# Mutating an antibody Fv against a Streptomyces DNA ligase domain

The target is a Streptomyces protein containing an ATP-dependent DNA ligase family domain, and the sequence used may be only one domain of it. The binder is an antibody Fv with a heavy chain (HC) and a light chain (LC). Numbering runs sequentially along each chain.

Target sequence: MSHETPRSLEKDGFRAQLARYADGRVQLRSRKGTDMTPSFPGIRDAALGHLPDDTTFLDGELVVWEAGRLAFERLQQRLARRGASATAGAQTWPAHLVTGVRAGS

Starting Fv: VH: QVQLQESGPGLVKPSETLSVTCTVSGGSISSGRYFWGWIRQPPGKGLEWIGSILYSGSTVYNPSLKSRVTISVDTSKNQFSLKLSSVTAADTAVYYCARIGIEFDFDDGDSIFLYFDHWGQGTLVTVSS VL: DIQMTQSPSTLSASVGDSVTITCRASQSVSSELAWYQQKPGKAPKLLIYKASSLQSGVPSRFSGSGSGTEFTLTISSLQPDDFATYYCQQDDDLPLTFGQGTKLEIK

A model of the two together, with the target as the first chain:
């Protein structure tokens, strides 16, 4: 789909694939295949609660909201964190996986 | 932009199977970004969700219809289809297909938001002897 | 099943008015609420998702609010194009369910 991509989503999002496997494993991967799951500690329970229990992949954009705006810099900071730092980051800058077109600002 | 169009017989006899196919253009079912849904509206009445399907063939059905409904997908044709068996006059409705947008909030509560962001034009299916 | 009840069933108003349509859920749906507009002979069109987020291309005179069990759609400064039927839809639990609709008529 190349006709129109919202600028704010392209600027302020990070393309990702969420995988739920039949055995209960959950992975969040970048387009290049990097495993980002450790940076997003809430993702496993959320995926198990909402995705089918057979092998399923959901493509979308990772985004962070700050002060009513999409914040790519905060998303980059989230991606650099693991462990307790990732948990603290999740509370401060909650992340979302989005598949639709969003209104900007 | 994505477009959805329903097709199928507009008249079905009681006890037979209603069949509608949705053809998607301007977007790909196999992309894995969306769920794809069926909704119906009896003339002059409200909307009822029938079920949804993912590119993989995984389905979720409204329990009120689950015993009679089958939704399938053919990613090579970029289509998904509805079959509703053992129909009666109560199944007379406009049948819509729709793309389901998703927002997955996994850090601030465990929430998934589902909304029908693009709809087909609808097709009336009448169940009559 | 989560029952969605809209009020009023029919609302009469004039161009330029502001109107509010209410949707009540039989149990909390947090912010899992969308609003649709449907004109005669046409498919519904998404207006609002996540209770208050405006869909792309929808005029800013449309706004949504609420959480839990009570939600509102407000249309300020009604235009001729706004006379239609409006539906709410919850996505907190399956089956996905819609309100019965509110018909907004020209006075």

The site on the target takes in a helical stretch around Ile43 to His50, strand segments Thr56 to Leu62 and His96 to Val98, and neighbouring loops. It mixes hydrophobic side chains with charged ones such as Asp59, Glu61 and Arg78.

All structures and outcomes here are model predictions, and none comes from an experiment. Each variant is made from, and compared with, the best design so far, called the incumbent. The first incumbent is the starting Fv, which the model cannot place on the target with confidence.

## 1. HC R33N

HC R33N gives a predicted interface that is likely worse than the incumbent's. The mutation replaces a long, positive side chain in CDR-H1 with a short, neutral amide. Neither design has a reliable binding mode, so no particular contact can be blamed. Arg33 stays.

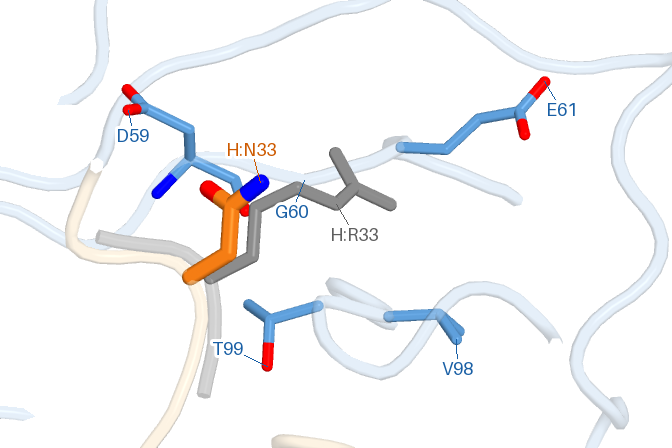
HC R33N near target Asp59, Glu61 and Thr99, with the old side chain in gray, the new one in orange and target residues in blue. Only one of the repeated predictions is pictured each time, with dashes for its possible hydrogen bonds; the text follows the consensus of the predictions, so the two can differ.

## 2. HC S58A

With the incumbent as the baseline, HC S58A lowers predicted affinity. Alanine removes a hydroxyl from CDR-H2, and with it the side chain's ability to hydrogen bond. The placement is uncertain before and after, so we cannot tell whether that is the cause. Ser58 stays.

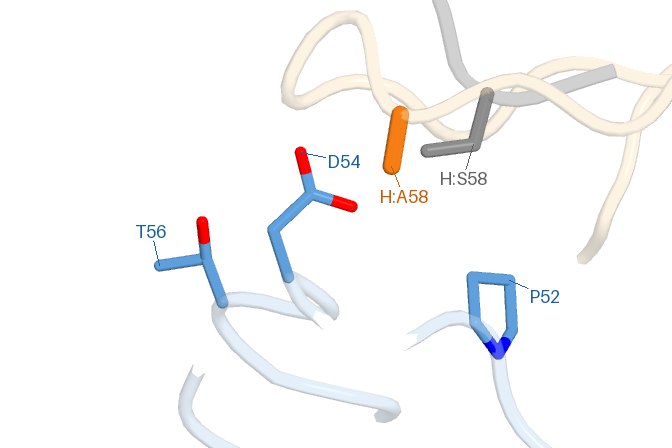
HC S58A with target Pro52, Asp54 and Thr56.

## 3. HC I102T

HC I102T modifies CDR-H3, and predicted affinity falls. Threonine keeps isoleucine's branched shape but is smaller and more polar. Losing hydrophobic surface could be the cost, although there is still no dependable structure to check this against. The mutation is dropped.

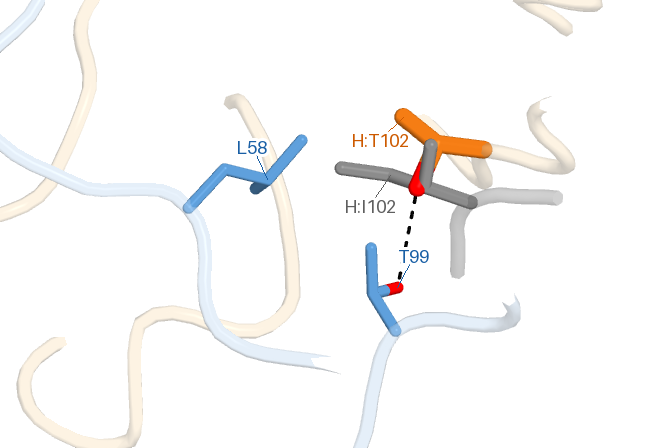
HC I102T with target Leu58 and Thr99.

## 4. HC S111G

The modelled interface for HC S111G is likely better than the incumbent's. The Fv now settles into a credible position on the target, with the new CDR-H3 glycine just grazing target His50.

So light a contact hardly explains the gain. Glycine allows backbone angles that other residues resist, and it may let the loop adopt a shape that fits the site. This variant becomes the incumbent.

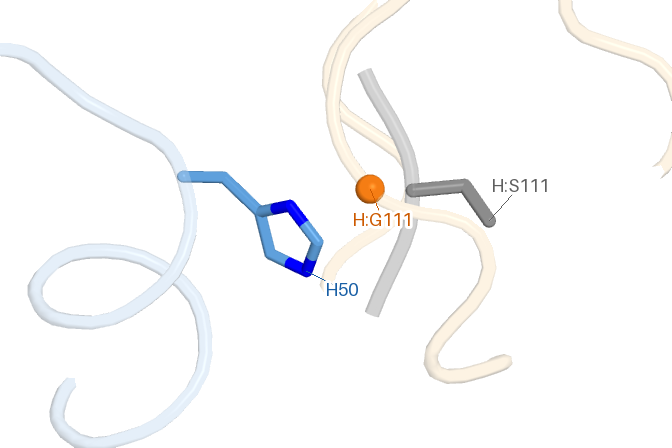
HC S111G with target His50.

## 5. HC F106L and G111A

Together, HC F106L and G111A sharply lower predicted affinity relative to the incumbent. Before the change, HC Phe106 in CDR-H3 sits against target Phe40, Ile43, Leu62, Ala95 and His96, while HC Gly111 brushes His50. Afterwards, the model can no longer place the Fv reliably.

Leucine may fill that largely hydrophobic patch less well than an aromatic ring, and alanine may restrict the loop as serine perhaps did. The variant cannot separate these effects, and both mutations are discarded.

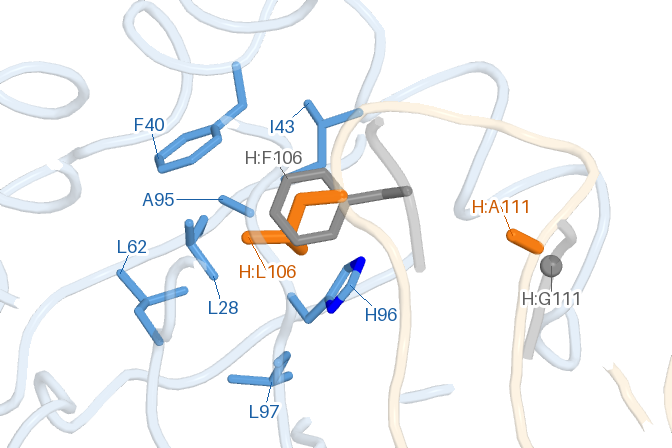
HC F106L and G111A with target residues including Phe40, Ile43, Leu62 and His96.

## 6. HC I112L

The Fv is modified by HC I112L, and its predicted affinity rises. Isoleucine at this CDR-H3 position rests on target His50, whereas leucine reaches both His50 and Leu51. The two side chains are isomers, so the benefit probably comes from shape: leucine branches farther from the backbone.

Elsewhere, HC Tyr55 loses its packing on target Thr56 and its hydrogen bond to the Phe57 backbone. A design can give up some contacts and still improve overall. Leu112 is carried forward.

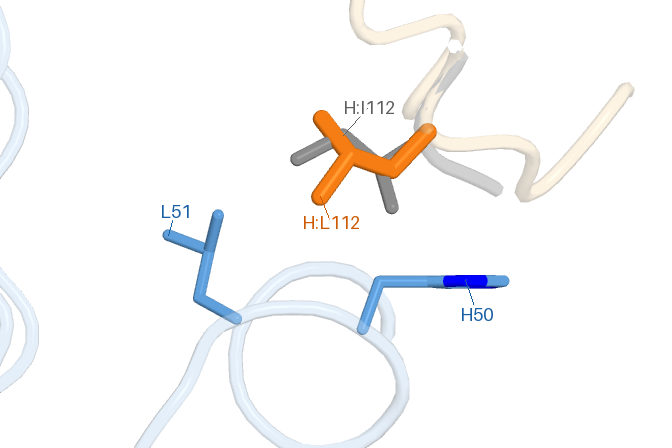
HC I112L with target His50 and Leu51.

## 7. HC R33N

On the current background, HC R33N yields a computed interface likely worse than the incumbent's. This time there are contacts to read. HC Arg33 lies against target Asp59 and forms a salt bridge with Glu61, though it also sits near the like-charged Arg15. Asparagine touches Asp59 and Thr99 but cannot make the salt bridge, which suggests that the attraction outweighs the repulsion.

CDR-H2 contacts change too. HC Ser58 trades a hydrogen bond to the backbone of target Asp54 for one to its side chain, HC Tyr55 leaves target Phe57, and HC Val60 leaves target Pro52. Arg33 is retained.

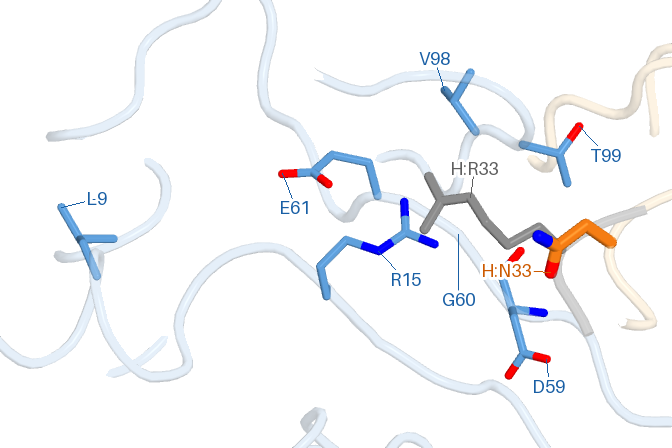
HC R33N with target residues including Arg15, Asp59, Glu61 and Thr99.

## 8. HC F106D

Against the incumbent, HC F106D lowers predicted affinity by a wide margin. The ring's contacts with target Phe40, Ile43, Leu62, Ala95 and His96 give way to an uncertain placement of the whole Fv.

Aspartate is small, charged and costly to strip of water, a poor match for this greasy patch. Because the mutation stands alone, it shows that position 106 matters in its own right, though it does not settle whether leucine alone would be tolerated. Phe106 stays.

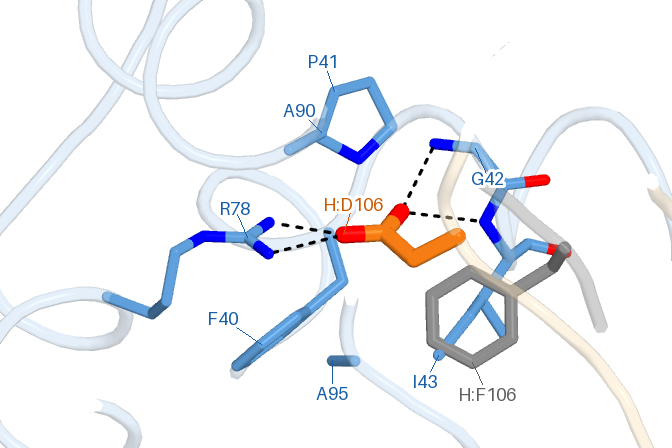
HC F106D with target residues including Phe40, Ile43, Arg78 and Ala95.

## 9. HC D110G

HC D110G alters CDR-H3, and modelled affinity falls. Both aspartate and glycine make only glancing contact with target His50. Elsewhere, HC Phe104 gains contact with target Leu51, while HC Phe35 loses target Leu58 and HC Tyr55 loses target Phe57.

A second glycine beside HC Gly111 may loosen the loop too much and disturb its neighbours. Flexibility that seems useful at one position need not help at the next. Asp110 is kept.

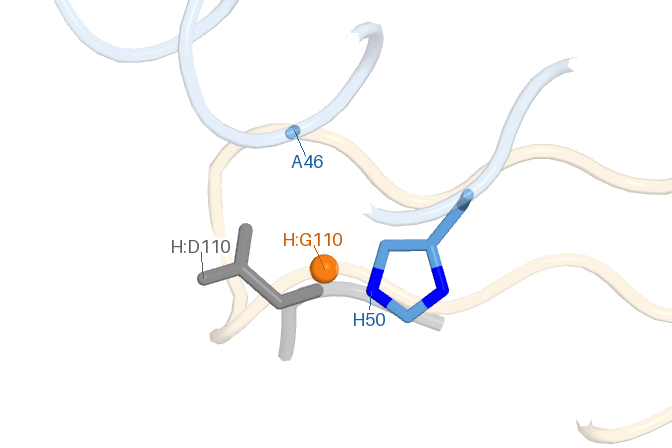
HC D110G with target Ala46 and His50.

## 10. HC I102F

For HC I102F, the predicted interface is likely better than the incumbent's. Isoleucine contacts target Leu58 and Thr99, and its backbone hydrogen bonds to both the backbone and side chain of Thr99. Phenylalanine preserves all of this and also reaches target Leu97 and Val98.

The larger ring appears to cover more hydrophobic strand surface without disturbing the backbone pairing. That reading also fits the earlier setback with the smaller, more polar threonine. Phe102 joins the incumbent.

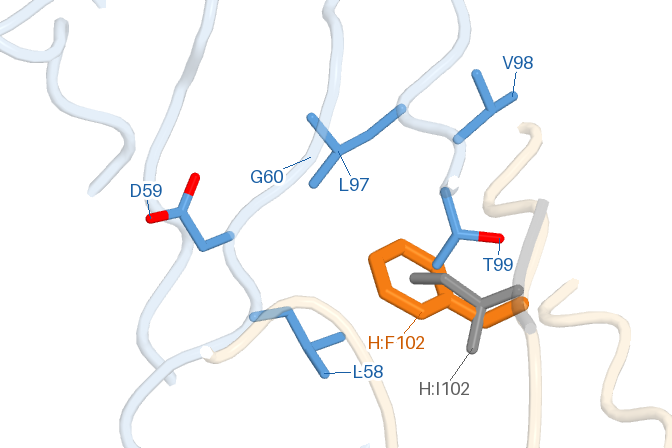
HC I102F with target residues including Leu58, Leu97, Val98 and Thr99.

## 11. HC S30D and G32S

Taking the incumbent as the baseline, HC S30D and G32S together raise predicted affinity. Both lie in CDR-H1. Position 30 makes no lasting contact as serine or aspartate. HC Ser32 keeps glycine's backbone hydrogen bond with target Asp59 and adds packing against Phe57.

CDR-H2 rearranges its contacts: HC Tyr55 picks up target Leu51, Pro52 and Thr56, HC Leu54 lets go of target Thr55 and Leu58, and HC Ser56 loses a hydrogen bond to the target Thr56 backbone. Ser32 has the more visible role, but neither mutation is tested alone, so the credit belongs to the pair. Both are carried forward.

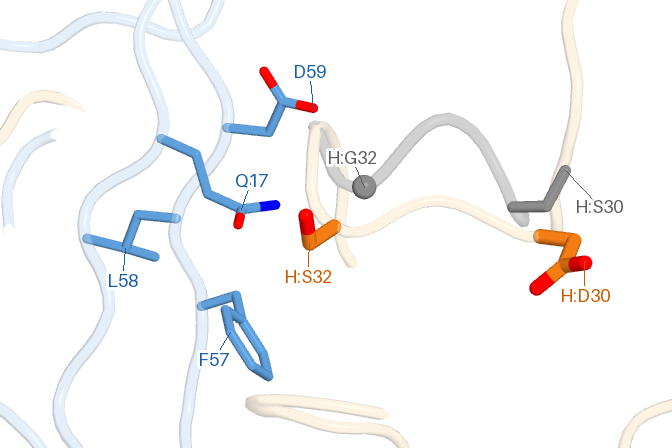
HC S30D and G32S with target Gln17, Phe57, Leu58 and Asp59.

## 12. HC L54F

When HC L54F is introduced in CDR-H2, predicted affinity falls. Neither leucine nor phenylalanine holds a consistent contact with the target here, so the contacts do not explain the result. The extra bulk finds no partner on the target and might perturb the antibody's own loop. Leu54 stays.

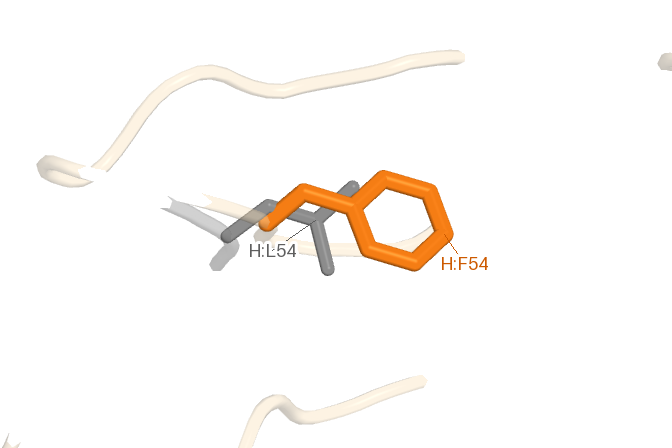
HC L54F, with no target residue near enough to be drawn.

## 13. HC F35L and E103V

With HC F35L and E103V, the computed interface is likely worse than the incumbent's. In CDR-H1, Phe35 presses against target Leu58, which leucine only skims. In CDR-H3, position 103 contacts target Val98 as either glutamate or valine.

New hydrogen bonds join HC Ser58 to target Asp54 and HC Tyr115 to target Thr99, but HC Tyr55 comes away from target Leu51, Pro52 and Thr56. Lost aromatic packing plausibly outweighs the polar gains, though neither mutation can be singled out. Both are dropped.

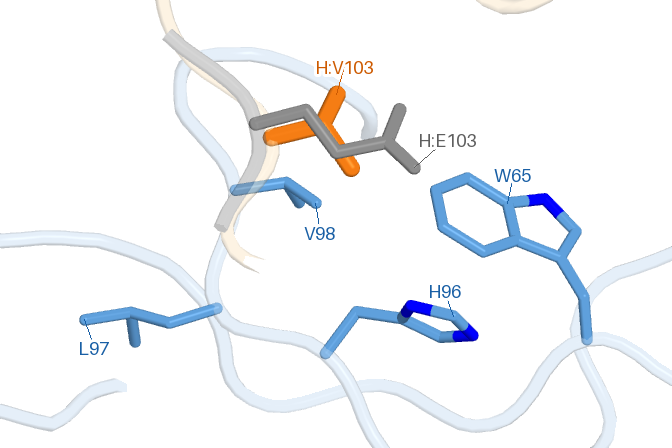
HC E103V with target Trp65, His96, Leu97 and Val98.

## 14. LC Y49K

Compared with the incumbent, LC Y49K lowers predicted affinity. This framework tyrosine lightly touches target Arg102, while lysine makes no persistent contact. HC Arg33 also loses its salt bridge to target Glu61, and HC Tyr55 loses target Leu51 and Pro52.

A positive charge near Arg102 may be unwelcome, or removing the ring may shift how the Fv sits. Tyr49 is retained.

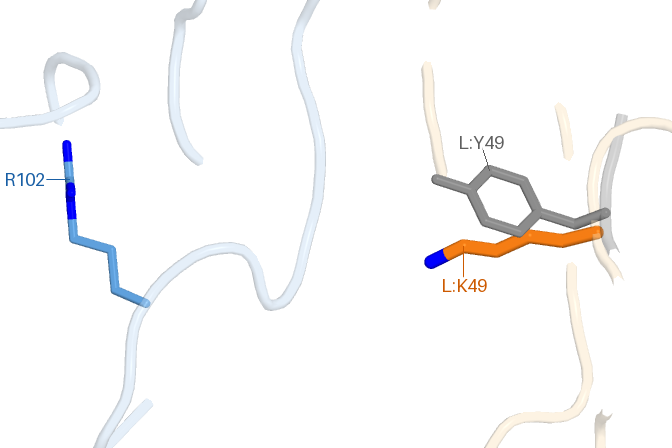
LC Y49K with target Arg102.

## The final design

The best design overall is variant 11, which carries HC S30D, G32S, I102F, S111G and I112L with an unchanged LC. It is predicted to bind far better than the starting Fv, and its interface is modelled with confidence.

Final Fv: VH: QVQLQESGPGLVKPSETLSVTCTVSGGSIDSSRYFWGWIRQPPGKGLEWIGSILYSGSTVYNPSLKSRVTISVDTSKNQFSLKLSSVTAADTAVYYCARIGFEFDFDDGDGLFLYFDHWGQGTLVTVSS VL: DIQMTQSPSTLSASVGDSVTITCRASQSVSSELAWYQQKPGKAPKLLIYKASSLQSGVPSRFSGSGSGTEFTLTISSLQPDDFATYYCQQDDDLPLTFGQGTKLEIK

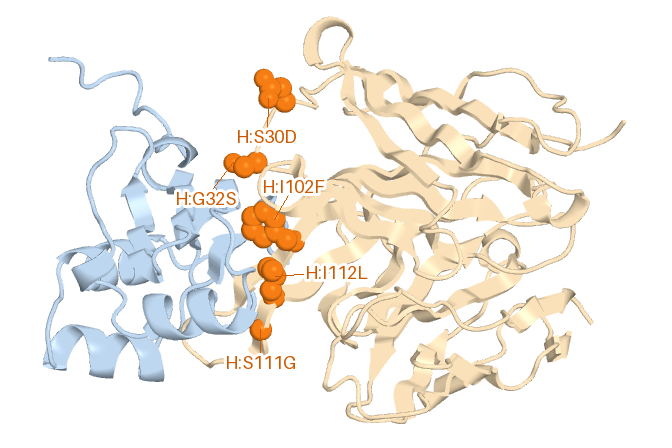
The whole final complex, with the target in pale blue, the Fv in pale orange and side chains that differ from the start as orange spheres.

## What this target wants from a binder

The predictions favor an HC-dominated interface built on aromatic residues in CDR-H3. Phe102 covers target Leu58 and Leu97 to Thr99, and Phe106 occupies the patch around target Phe40, Ile43 and Leu62. Between them, the unmutated Phe104 lies against target Leu18, Ala46, Ala47, His50 and Leu58. HC Phe35 and Tyr55 extend this packing, and the loop fares best with glycine at HC 111 and leucine at HC 112.

Polar contacts complete the modelled fit. The backbones of HC Ser32, Phe102 and Phe104 pair with those of target Asp59, Thr99 and Leu97, respectively, and Ser32 is favored in combination with HC Asp30. HC 33 suits a long, positive side chain, with arginine bridging to target Asp59 and Glu61. HC Asp105 hydrogen bonds to target His96 and HC Asp107 pairs with target Arg78, though neither is tested by mutation.

The predictions argue against small polar or charged residues at HC 102 and 106, asparagine at HC 33, alanine at HC 58, glycine at HC 110, added bulk at HC 54 and lysine at LC 49. They favor extending hydrophobic contact where the target offers a surface for it, while preserving the backbone hydrogen bonds and complementary charges.